The starting design was a 122-residue nanobody directed at a DUF4258 domain-containing protein from an unclassified Armatimonadota bacterium.

Target, possibly one domain of the protein: MAQAPGGFPLIQELVRQRKYYWSNHVGQQVDAGEFDETDLEACIRSGSVKKTERDRLGNSVGNKVYVIVGRDAKGRRFYTAGKILRSNGHQYFFITAHQAR

Starting nanobody: QVQLVETGGGLVQAGGSLRLSCAASGNISLILSMGWYRQAPGKQRELVAAIYIGGYTYYADSVQGRFTISRDNAKNAVYLQMNSLTPEDTAVYFCNAQLPRGSGGGRGYNYWGQGTQVTVSS

Predicted structure:
Amino acid sequence: MAQAPGGFPLIQELVRQRKYYWSNHVGQQVDAGEFDETDLEACIRSGSVKKTERDRLGNSVGNKVYVIVGRDAKGRRFYTAGKILRSNGHQYFFITAHQAR
Amino acid sequence: QVQLVETGGGLVQAGGSLRLSCAASGNISLILSMGWYRQAPGKQRELVAAIYIGGYTYYADSVQGRFTISRDNAKNAVYLQMNSLTPEDTAVYFCNAQLPRGSGGGRGYNYWGQGTQVTVSS
Repeated sequence: MAQAPGGFPLIQELVRQRKYYWSNHVGQQVDAGEFDETDLEACIRSGSVKKTERDRLGNSVGNKVYVIVGRDAKGRRFYTAGKILRSNGHQYFFITAHQAR
Repeated sequence: QVQLVETGGGLVQAGGSLRLSCAASGNISLILSMGWYRQAPGKQRELVAAIYIGGYTYYADSVQGRFTISRDNAKNAVYLQMNSLTPEDTAVYFCNAQLPRGSGGGRGYNYWGQGTQVTVSS
């Protein structure tokens, strides 16, 4: 039986396949031009998991929030926090995102 | 087909407190976030506070430290405790819920309440 990918490799694959959503706040940042989906994708592609946090609300979609730090499409340091959603297959949800120094 | 009903708005003196409540009902599969936006006359609607799946919260800079968002998952309800109110907090406050949609990215489905007026007198 083949072992399914999990954790960061799964996040990277989901984002490569464009199987992700973002929070309304991240959406507002994108609408305002602070960054766009290519910056989010670059961060996941280039980055690493800085920490994981337990889901504080208890829910059916997994038990960890991933803080992933990488670089945006222009090479600037970039932070994301997100969560794997397991309904209807797997999807990734970007909760927060911002450039960092 | 999700309906949001806000309560708790009203008139309050500067320095006072108010608690807004919002309950979601209808065909609810999974709530990714719930939160509060506000719109003052002549201004764009702005996000005030949100609570996300996973327990993360967001607050606008102008309300940080004064407002607290909380959620009751059993009731699909969100609350905004507003302390140390100033006249600049006067606005219509709208409840929002974000739910997943199938594939395709973006923000998923967004649902809005009809709004509740908060007025802070000096």

Numbering runs sequentially along each chain, not by an antibody scheme. All structures and binding outcomes here were predicted by computer, and none was measured in an experiment.

The nanobody's CDR2 lay against the target's strands, with Tyr52, Ile53 and Tyr56 covering a largely hydrophobic surface around target Phe93 and Ile95. CDR3 followed target Tyr21 and Trp22, making backbone hydrogen bonds, and reached the helix that carries Asn24 and Asp31. This design was the current lead as the trials began.

## Trial 1: CDR1 and CDR2

L32I/Y56H/Y58V was predicted to destabilize the complex severely and was dropped. Binder Leu32 had packed against target Leu85 and Phe93, and Tyr58 against target His25. Tyr56 had hydrogen-bonded to target Glu53 while covering Val65, Ala81, Ile95 and Thr96. The variant could not be placed reliably. Shrinking both tyrosines probably cost packing, though no single swap can be blamed.

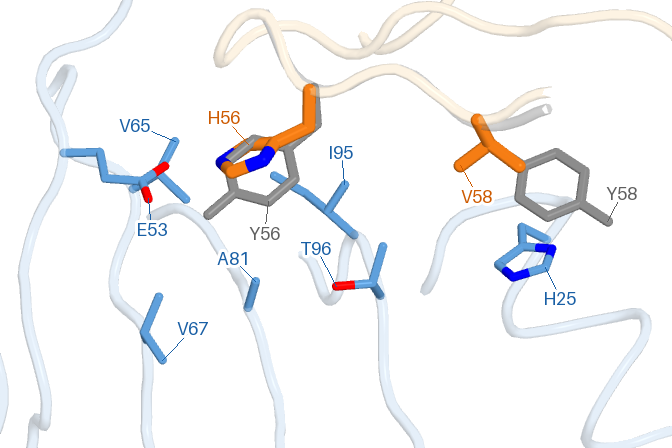
Y56H and Y58V near target His25, Glu53, Val65 and Ile95, with old side chains gray, new ones orange and target residues blue. Here and below, any dashes link polar atoms that lie close in one sampled model; a bond that most other predictions lack is treated as absent in the text.

## Trial 2: Position 53

I53S reduced predicted binding and was not kept. Binder Ile53 had rested on target Lys83 and Phe93, and with serine no trustworthy pose emerged. A small polar side chain probably could not cover the aromatic ring and the lysine's aliphatic stem.

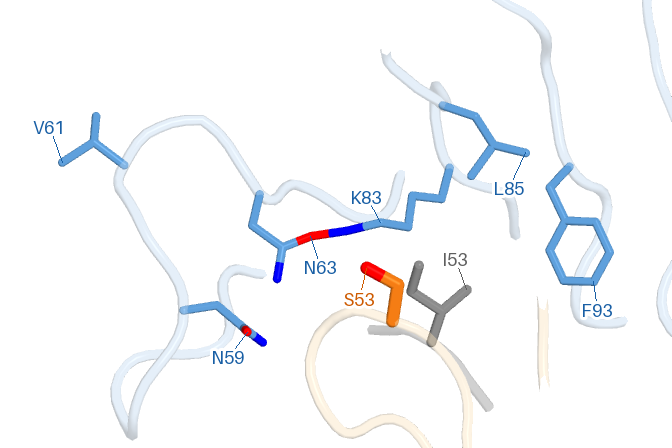
I53S beside target Lys83, Leu85 and Phe93.

## Trial 3: CDR2 and Gly106

The predicted effect of Y52T/I53S/G106W was strongly negative, so the current lead stood. Binder Tyr52 had packed on target Ser23 and Ile95, and Gly106 had paired its backbone with target Trp22. The new arrangement was too uncertain to read. I53S was already unfavorable alone, and the lost ring at 52 or the added bulk at 106 may have compounded it.

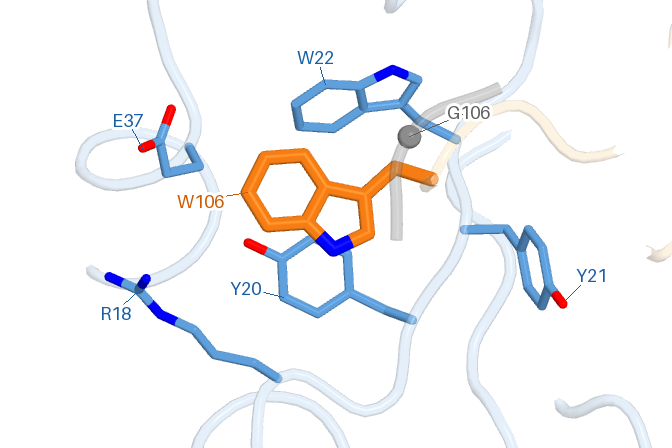
G106W near target Tyr20, Tyr21 and Trp22.

## Trial 4: Tyr52 and CDR3

Y52F/R107G/N110R was predicted to be very harmful and was discarded. Binder Arg107 had packed on target Asn24 and Gly27 and formed a salt bridge with Asp31, while Asn110 had hydrogen-bonded to Asn24. No dependable pose remained. Disturbing both helix contacts seems a likelier cause than removing Tyr52's hydroxyl, but the swaps were not separated.

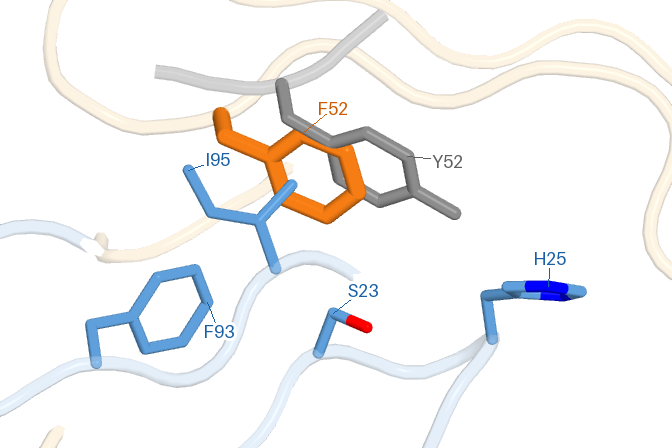
Y52F beside target Ser23, His25 and Ile95.

## Trial 5: Position 103

With S103G, predicted binding was essentially unchanged, and the current lead stayed. Binder Ser103 had only grazed target Tyr21, and the glycine merely brushed Arg18 and Gln91. There was apparently little here to lose.

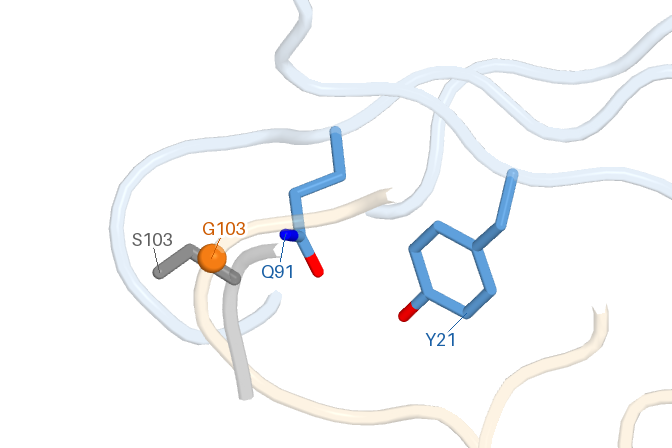
S103G near target Tyr21 and Gln91.

## Trial 6: Position 106

G106D was predicted to be harmless but brought no gain and was not adopted. The aspartate kept the backbone pairing with target Trp22 and added packing and further hydrogen bonding to it. Binder Leu47 picked up target Gln28, while Arg107 lost its packing on Asn24. The main chain seemed to be what mattered at 106.

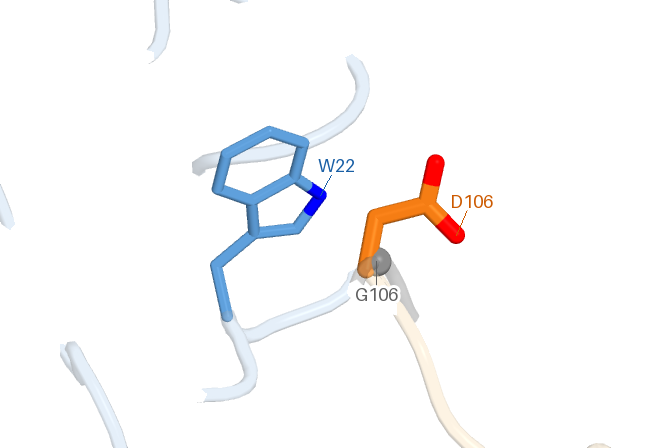
G106D beside target Trp22.

## Trial 7: CDR2 and Asn96

Predicted binding fell sharply with Y56Q/Y58F/N96R, which was rejected. The swaps removed binder Tyr56's ring from its hydrophobic bed, took the hydroxyl from Tyr58, and put a long cation where Asn96 had hydrogen-bonded to target Asn24. With no credible pose to inspect, the losses at 56 and 96 were only the likelier suspects.

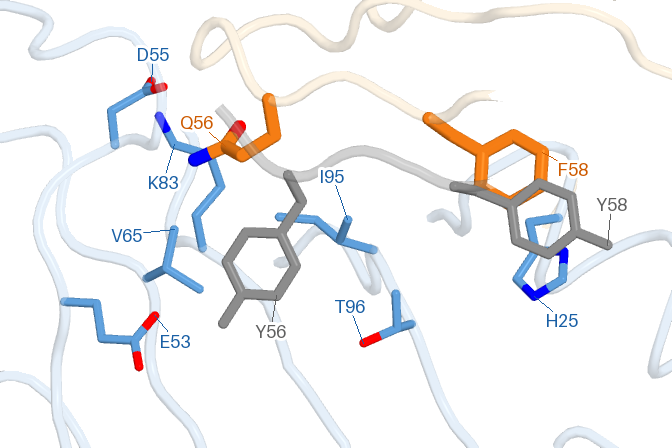
Y56Q and Y58F near target His25, Glu53, Val65 and Ile95.

## Trial 8: Position 53

I53L had a neutral predicted effect and was left behind. Leucine stayed on target Lys83 but exchanged Phe93 for Leu57, which binder Arg71 now also touched. Set beside the serine result, this suggested that the position needed hydrophobic bulk more than one exact shape.

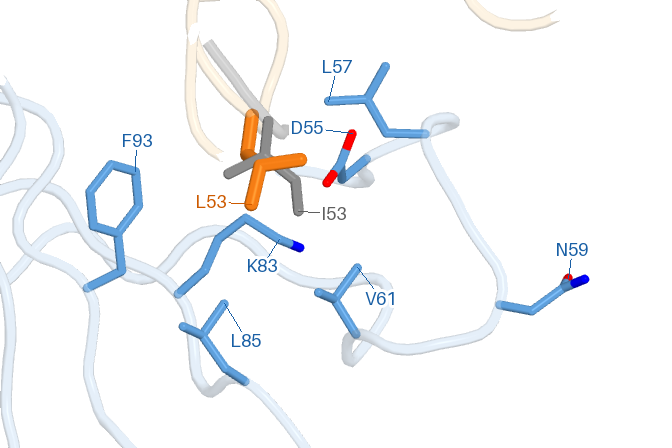
I53L among target Leu57, Lys83 and Phe93.

## Trial 9: Position 101

R101P left predicted binding about where it was, and the current lead held. Proline, which has no backbone NH, replaced a main-chain hydrogen bond to target Tyr21 with packing on that residue. The binder gained contacts to target His25, Gln28 and Asp55 but lost packing on Leu85 and Asn24, in what looked like an even trade.

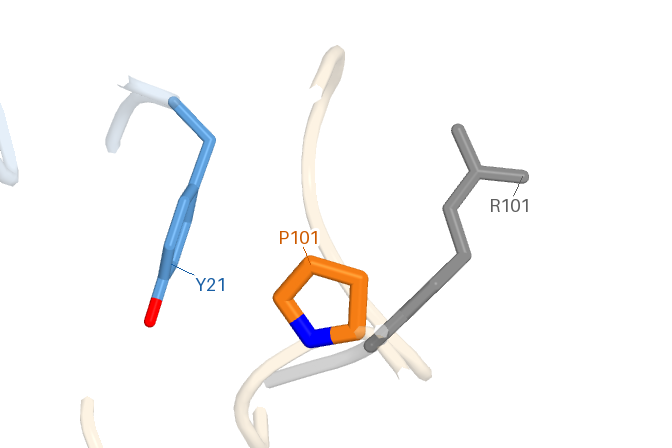
R101P beside target Tyr21.

## Trial 10: Three CDR3 positions

Q98E/S103G/R107Y was predicted to stabilize the complex and became the current lead. Binder Tyr107 replaced the salt bridge to target Asp31 with packing and a hydrogen bond, kept the contacts with Asn24 and Gly27, and also bonded to the backbone of Gln28. Glu98 lost the bond to target Trp22's backbone but kept that to Asn24's, and framework Tyr37 gained a hydrogen bond to Asn24.

Since S103G alone had been neutral, the gain probably came from 98, 107 or both. A ring lying along the helix, with its hydroxyl free to bond, was one plausible source.

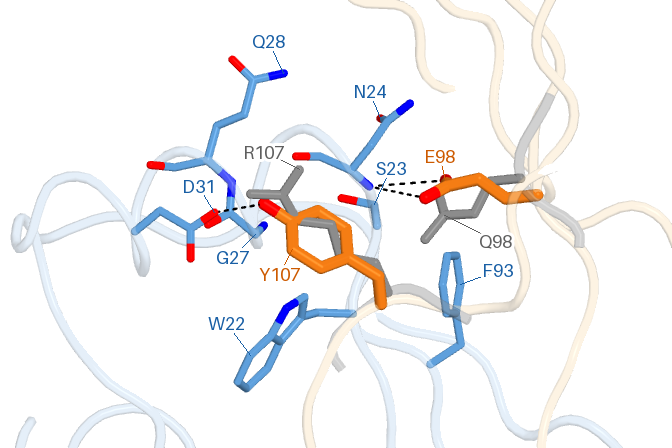
R107Y and Q98E near target Ser23, Asn24, Gly27, Gln28 and Asp31.

## Trial 11: Position 57

The predicted effect of T57I was positive, and it was carried forward. Neither threonine nor isoleucine at this CDR2 position made a persistent contact with the target, so the contacts did not explain the gain. An indirect effect on neighboring Tyr56 and Tyr58 was conceivable.

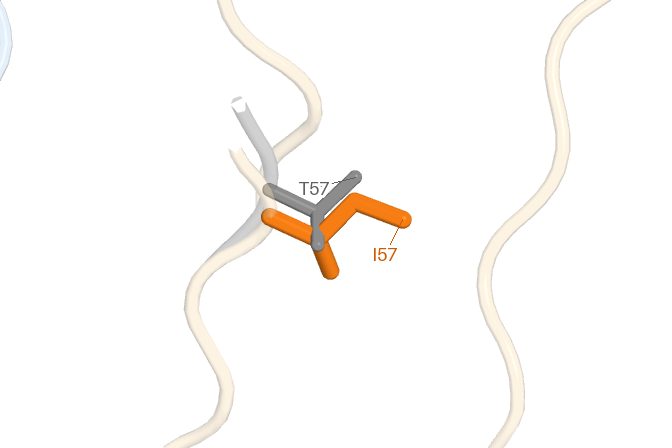
T57I, with no target residue close enough to be drawn.

## Trial 12: Positions 98, 103 and 104

E98Q/G103S/G104S greatly reduced predicted binding and was not retained. Binder Gln98 regained its bond to target Trp22's backbone, and Ser103 kept a backbone bond to Gln91. Ser104 traded glycine's backbone pairing with target Arg18 for contacts spanning Arg18 to Tyr20 and Gln91. Meanwhile, binder Tyr52 left target Asn24, and Tyr107 stopped packing on Asp31.

The contacts did not readily explain so large a drop. Glu98 may have mattered, or the loop may have needed glycine's flexibility.

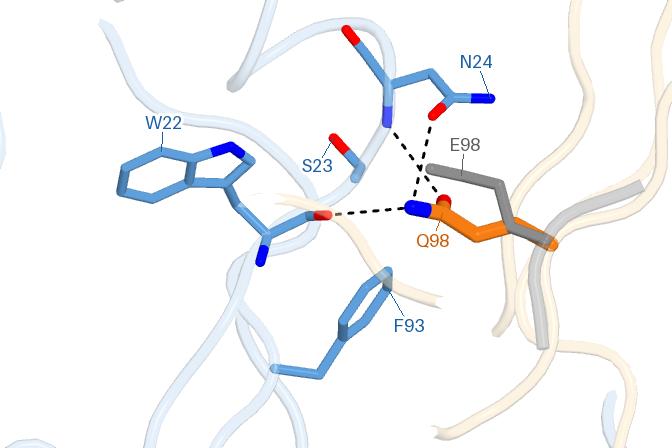
E98Q near target Trp22, Ser23, Asn24 and Phe93.

## Trial 13: Position 105

G105P was predicted to be helpful and joined the current lead. Binder Gly105 had made a backbone hydrogen bond with target Tyr20, whereas proline packed against Arg18, Tyr20 and Trp22. Binder Asn110 regained its bond to target Asn24, though Tyr52 lost contact with Asn24 and Ile53 with Ile95. Proline sits well against aromatic rings and may also have stiffened this glycine-rich loop.

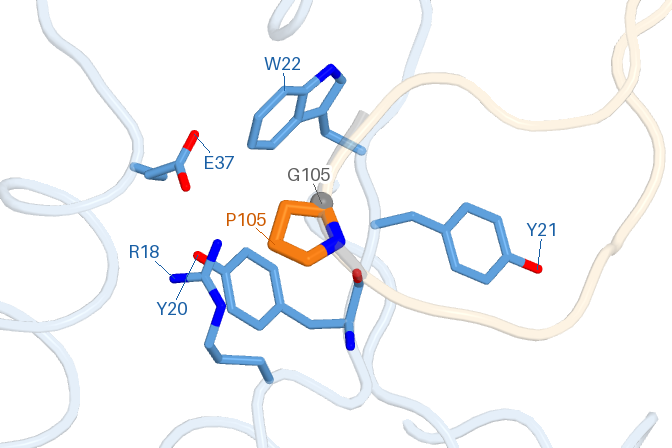
G105P against target Arg18, Tyr20 and Trp22.

## Trial 14: Positions 101, 105 and 107

R101H/P105D/Y107H was predicted to destabilize the complex substantially and was set aside. Binder His101 barely reached target Tyr21, where arginine had packed and made a backbone bond. Asp105 had no lasting contact in place of proline's packing, and His107 left the helix, only skimming target Tyr21 and Trp22. Much of CDR3 seemed to have let go, though each swap's share was unclear.

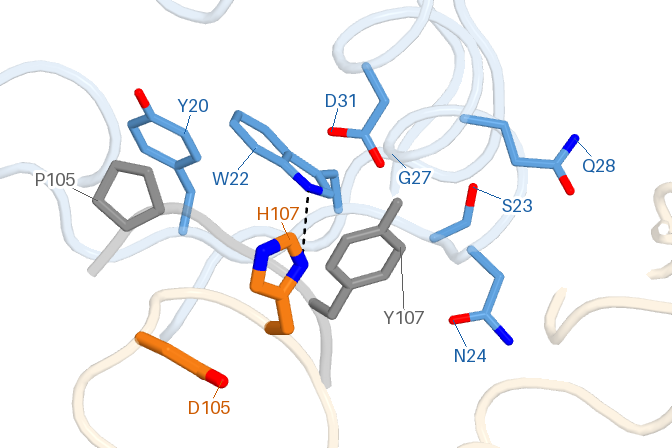
Y107H and P105D near target Tyr20, Trp22, Asn24 and Asp31.

## Trial 15: CDR2 and Gly102

For G54E/Y58S/G102T the predicted effect was negative, and the current lead remained. Binder Glu54 packed on target Asp55, Val65 and Ile95, and its backbone bond moved from Asp55 to Arg56. Ser58 lost target His25, while position 102 stayed peripheral. Binder Ile53 also lost target Phe93, and Tyr56 lost Glu53 and Val65. The glutamate may have crowded its neighbors in an already acidic area, but the missing ring at 58 could equally have contributed.

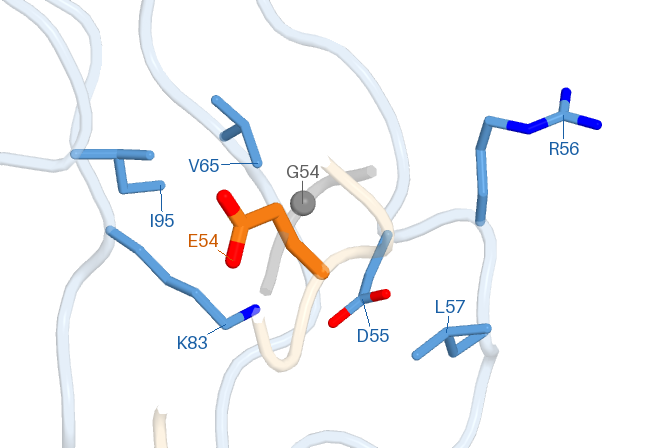
G54E near target Asp55, Arg56, Val65 and Ile95.

## Trial 16: Positions 103, 107 and 108

Predicted binding hardly moved with G103T/Y107E/G108S, which was not taken up. Binder Glu107 gave up tyrosine's hydrogen bonds to the helix and packed on target Trp22 and Asn24, close to the like charge of Asp31. Ser108 packed on target Tyr21 and paired with Trp22's backbone, while Arg101 and Gly106 lost backbone hydrogen bonding to those residues. Thr103 stayed marginal. The new contacts may have offset the losses, and tyrosine at 107 was evidently not indispensable in this combination.

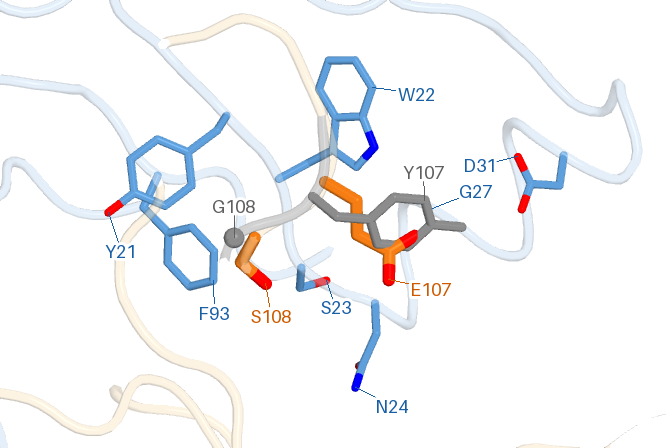
Y107E and G108S near target Tyr21, Trp22, Asn24 and Asp31.

## Trial 17: Position 99

L99I was predicted to be neutral and was not kept. Neither side chain at this CDR3 position stayed in touch with the target, so exchanging the isomers presumably altered little.

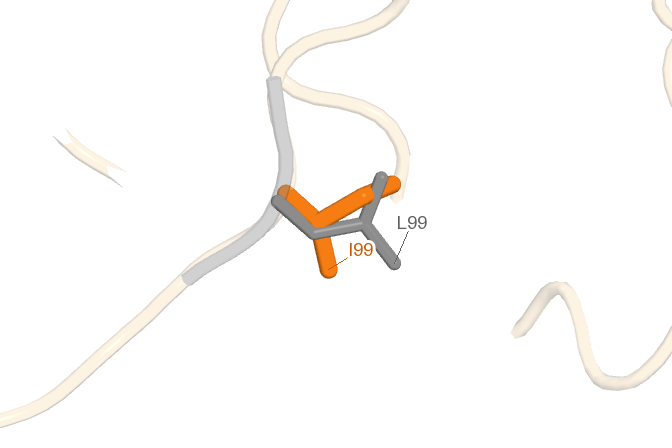
L99I, with no target residue near enough to be shown.

## The resulting design

The best design carried T57I/Q98E/S103G/G105P/R107Y. Its predicted binding was much improved over the start, and its interface was modelled with confidence.

Final nanobody: QVQLVETGGGLVQAGGSLRLSCAASGNISLILSMGWYRQAPGKQRELVAAIYIGGYIYYADSVQGRFTISRDNAKNAVYLQMNSLTPEDTAVYFCNAELPRGGGPGYGYNYWGQGTQVTVSS

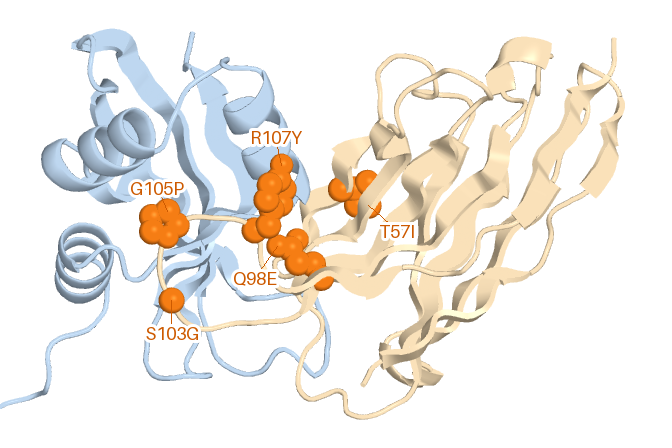
The whole final complex, with the target pale blue, the binder pale orange and side chains that differ from the start as orange spheres.

## What the target wants

On the target's strands, the predictions favored hydrophobic cover. Binder position 53 needed a sizeable aliphatic side chain, isoleucine or leucine, against target Lys83. Leu32, Tyr52 and Tyr56 covered the surrounding surface, with Tyr56 also bonding to target Glu53, and Tyr58 rested on His25. Every variant that altered these four fared worse, although always alongside other swaps.

Along target Arg18 to Trp22, the predictions favored proline at binder 105 and a backbone able to pair with Trp22. At the helix, they favored polar partners for target Asn24, supplied by binder Tyr37, Asn96, Glu98 and Asn110. Tyr107 lay over target Gly27 and Asp31, where a salt bridge was not required. Isoleucine at 57 was also favored despite making no steady contact.

Binder positions 99, 101, 103 and 106 each tolerated a single swap. The predictions argued against serine at 53 and, less specifically, against combinations that shrank the CDR2 tyrosines, put arginine in place of the asparagines facing target Asn24, undid Glu98 while replacing the glycines at 103 and 104, or removed several CDR3 anchors at once.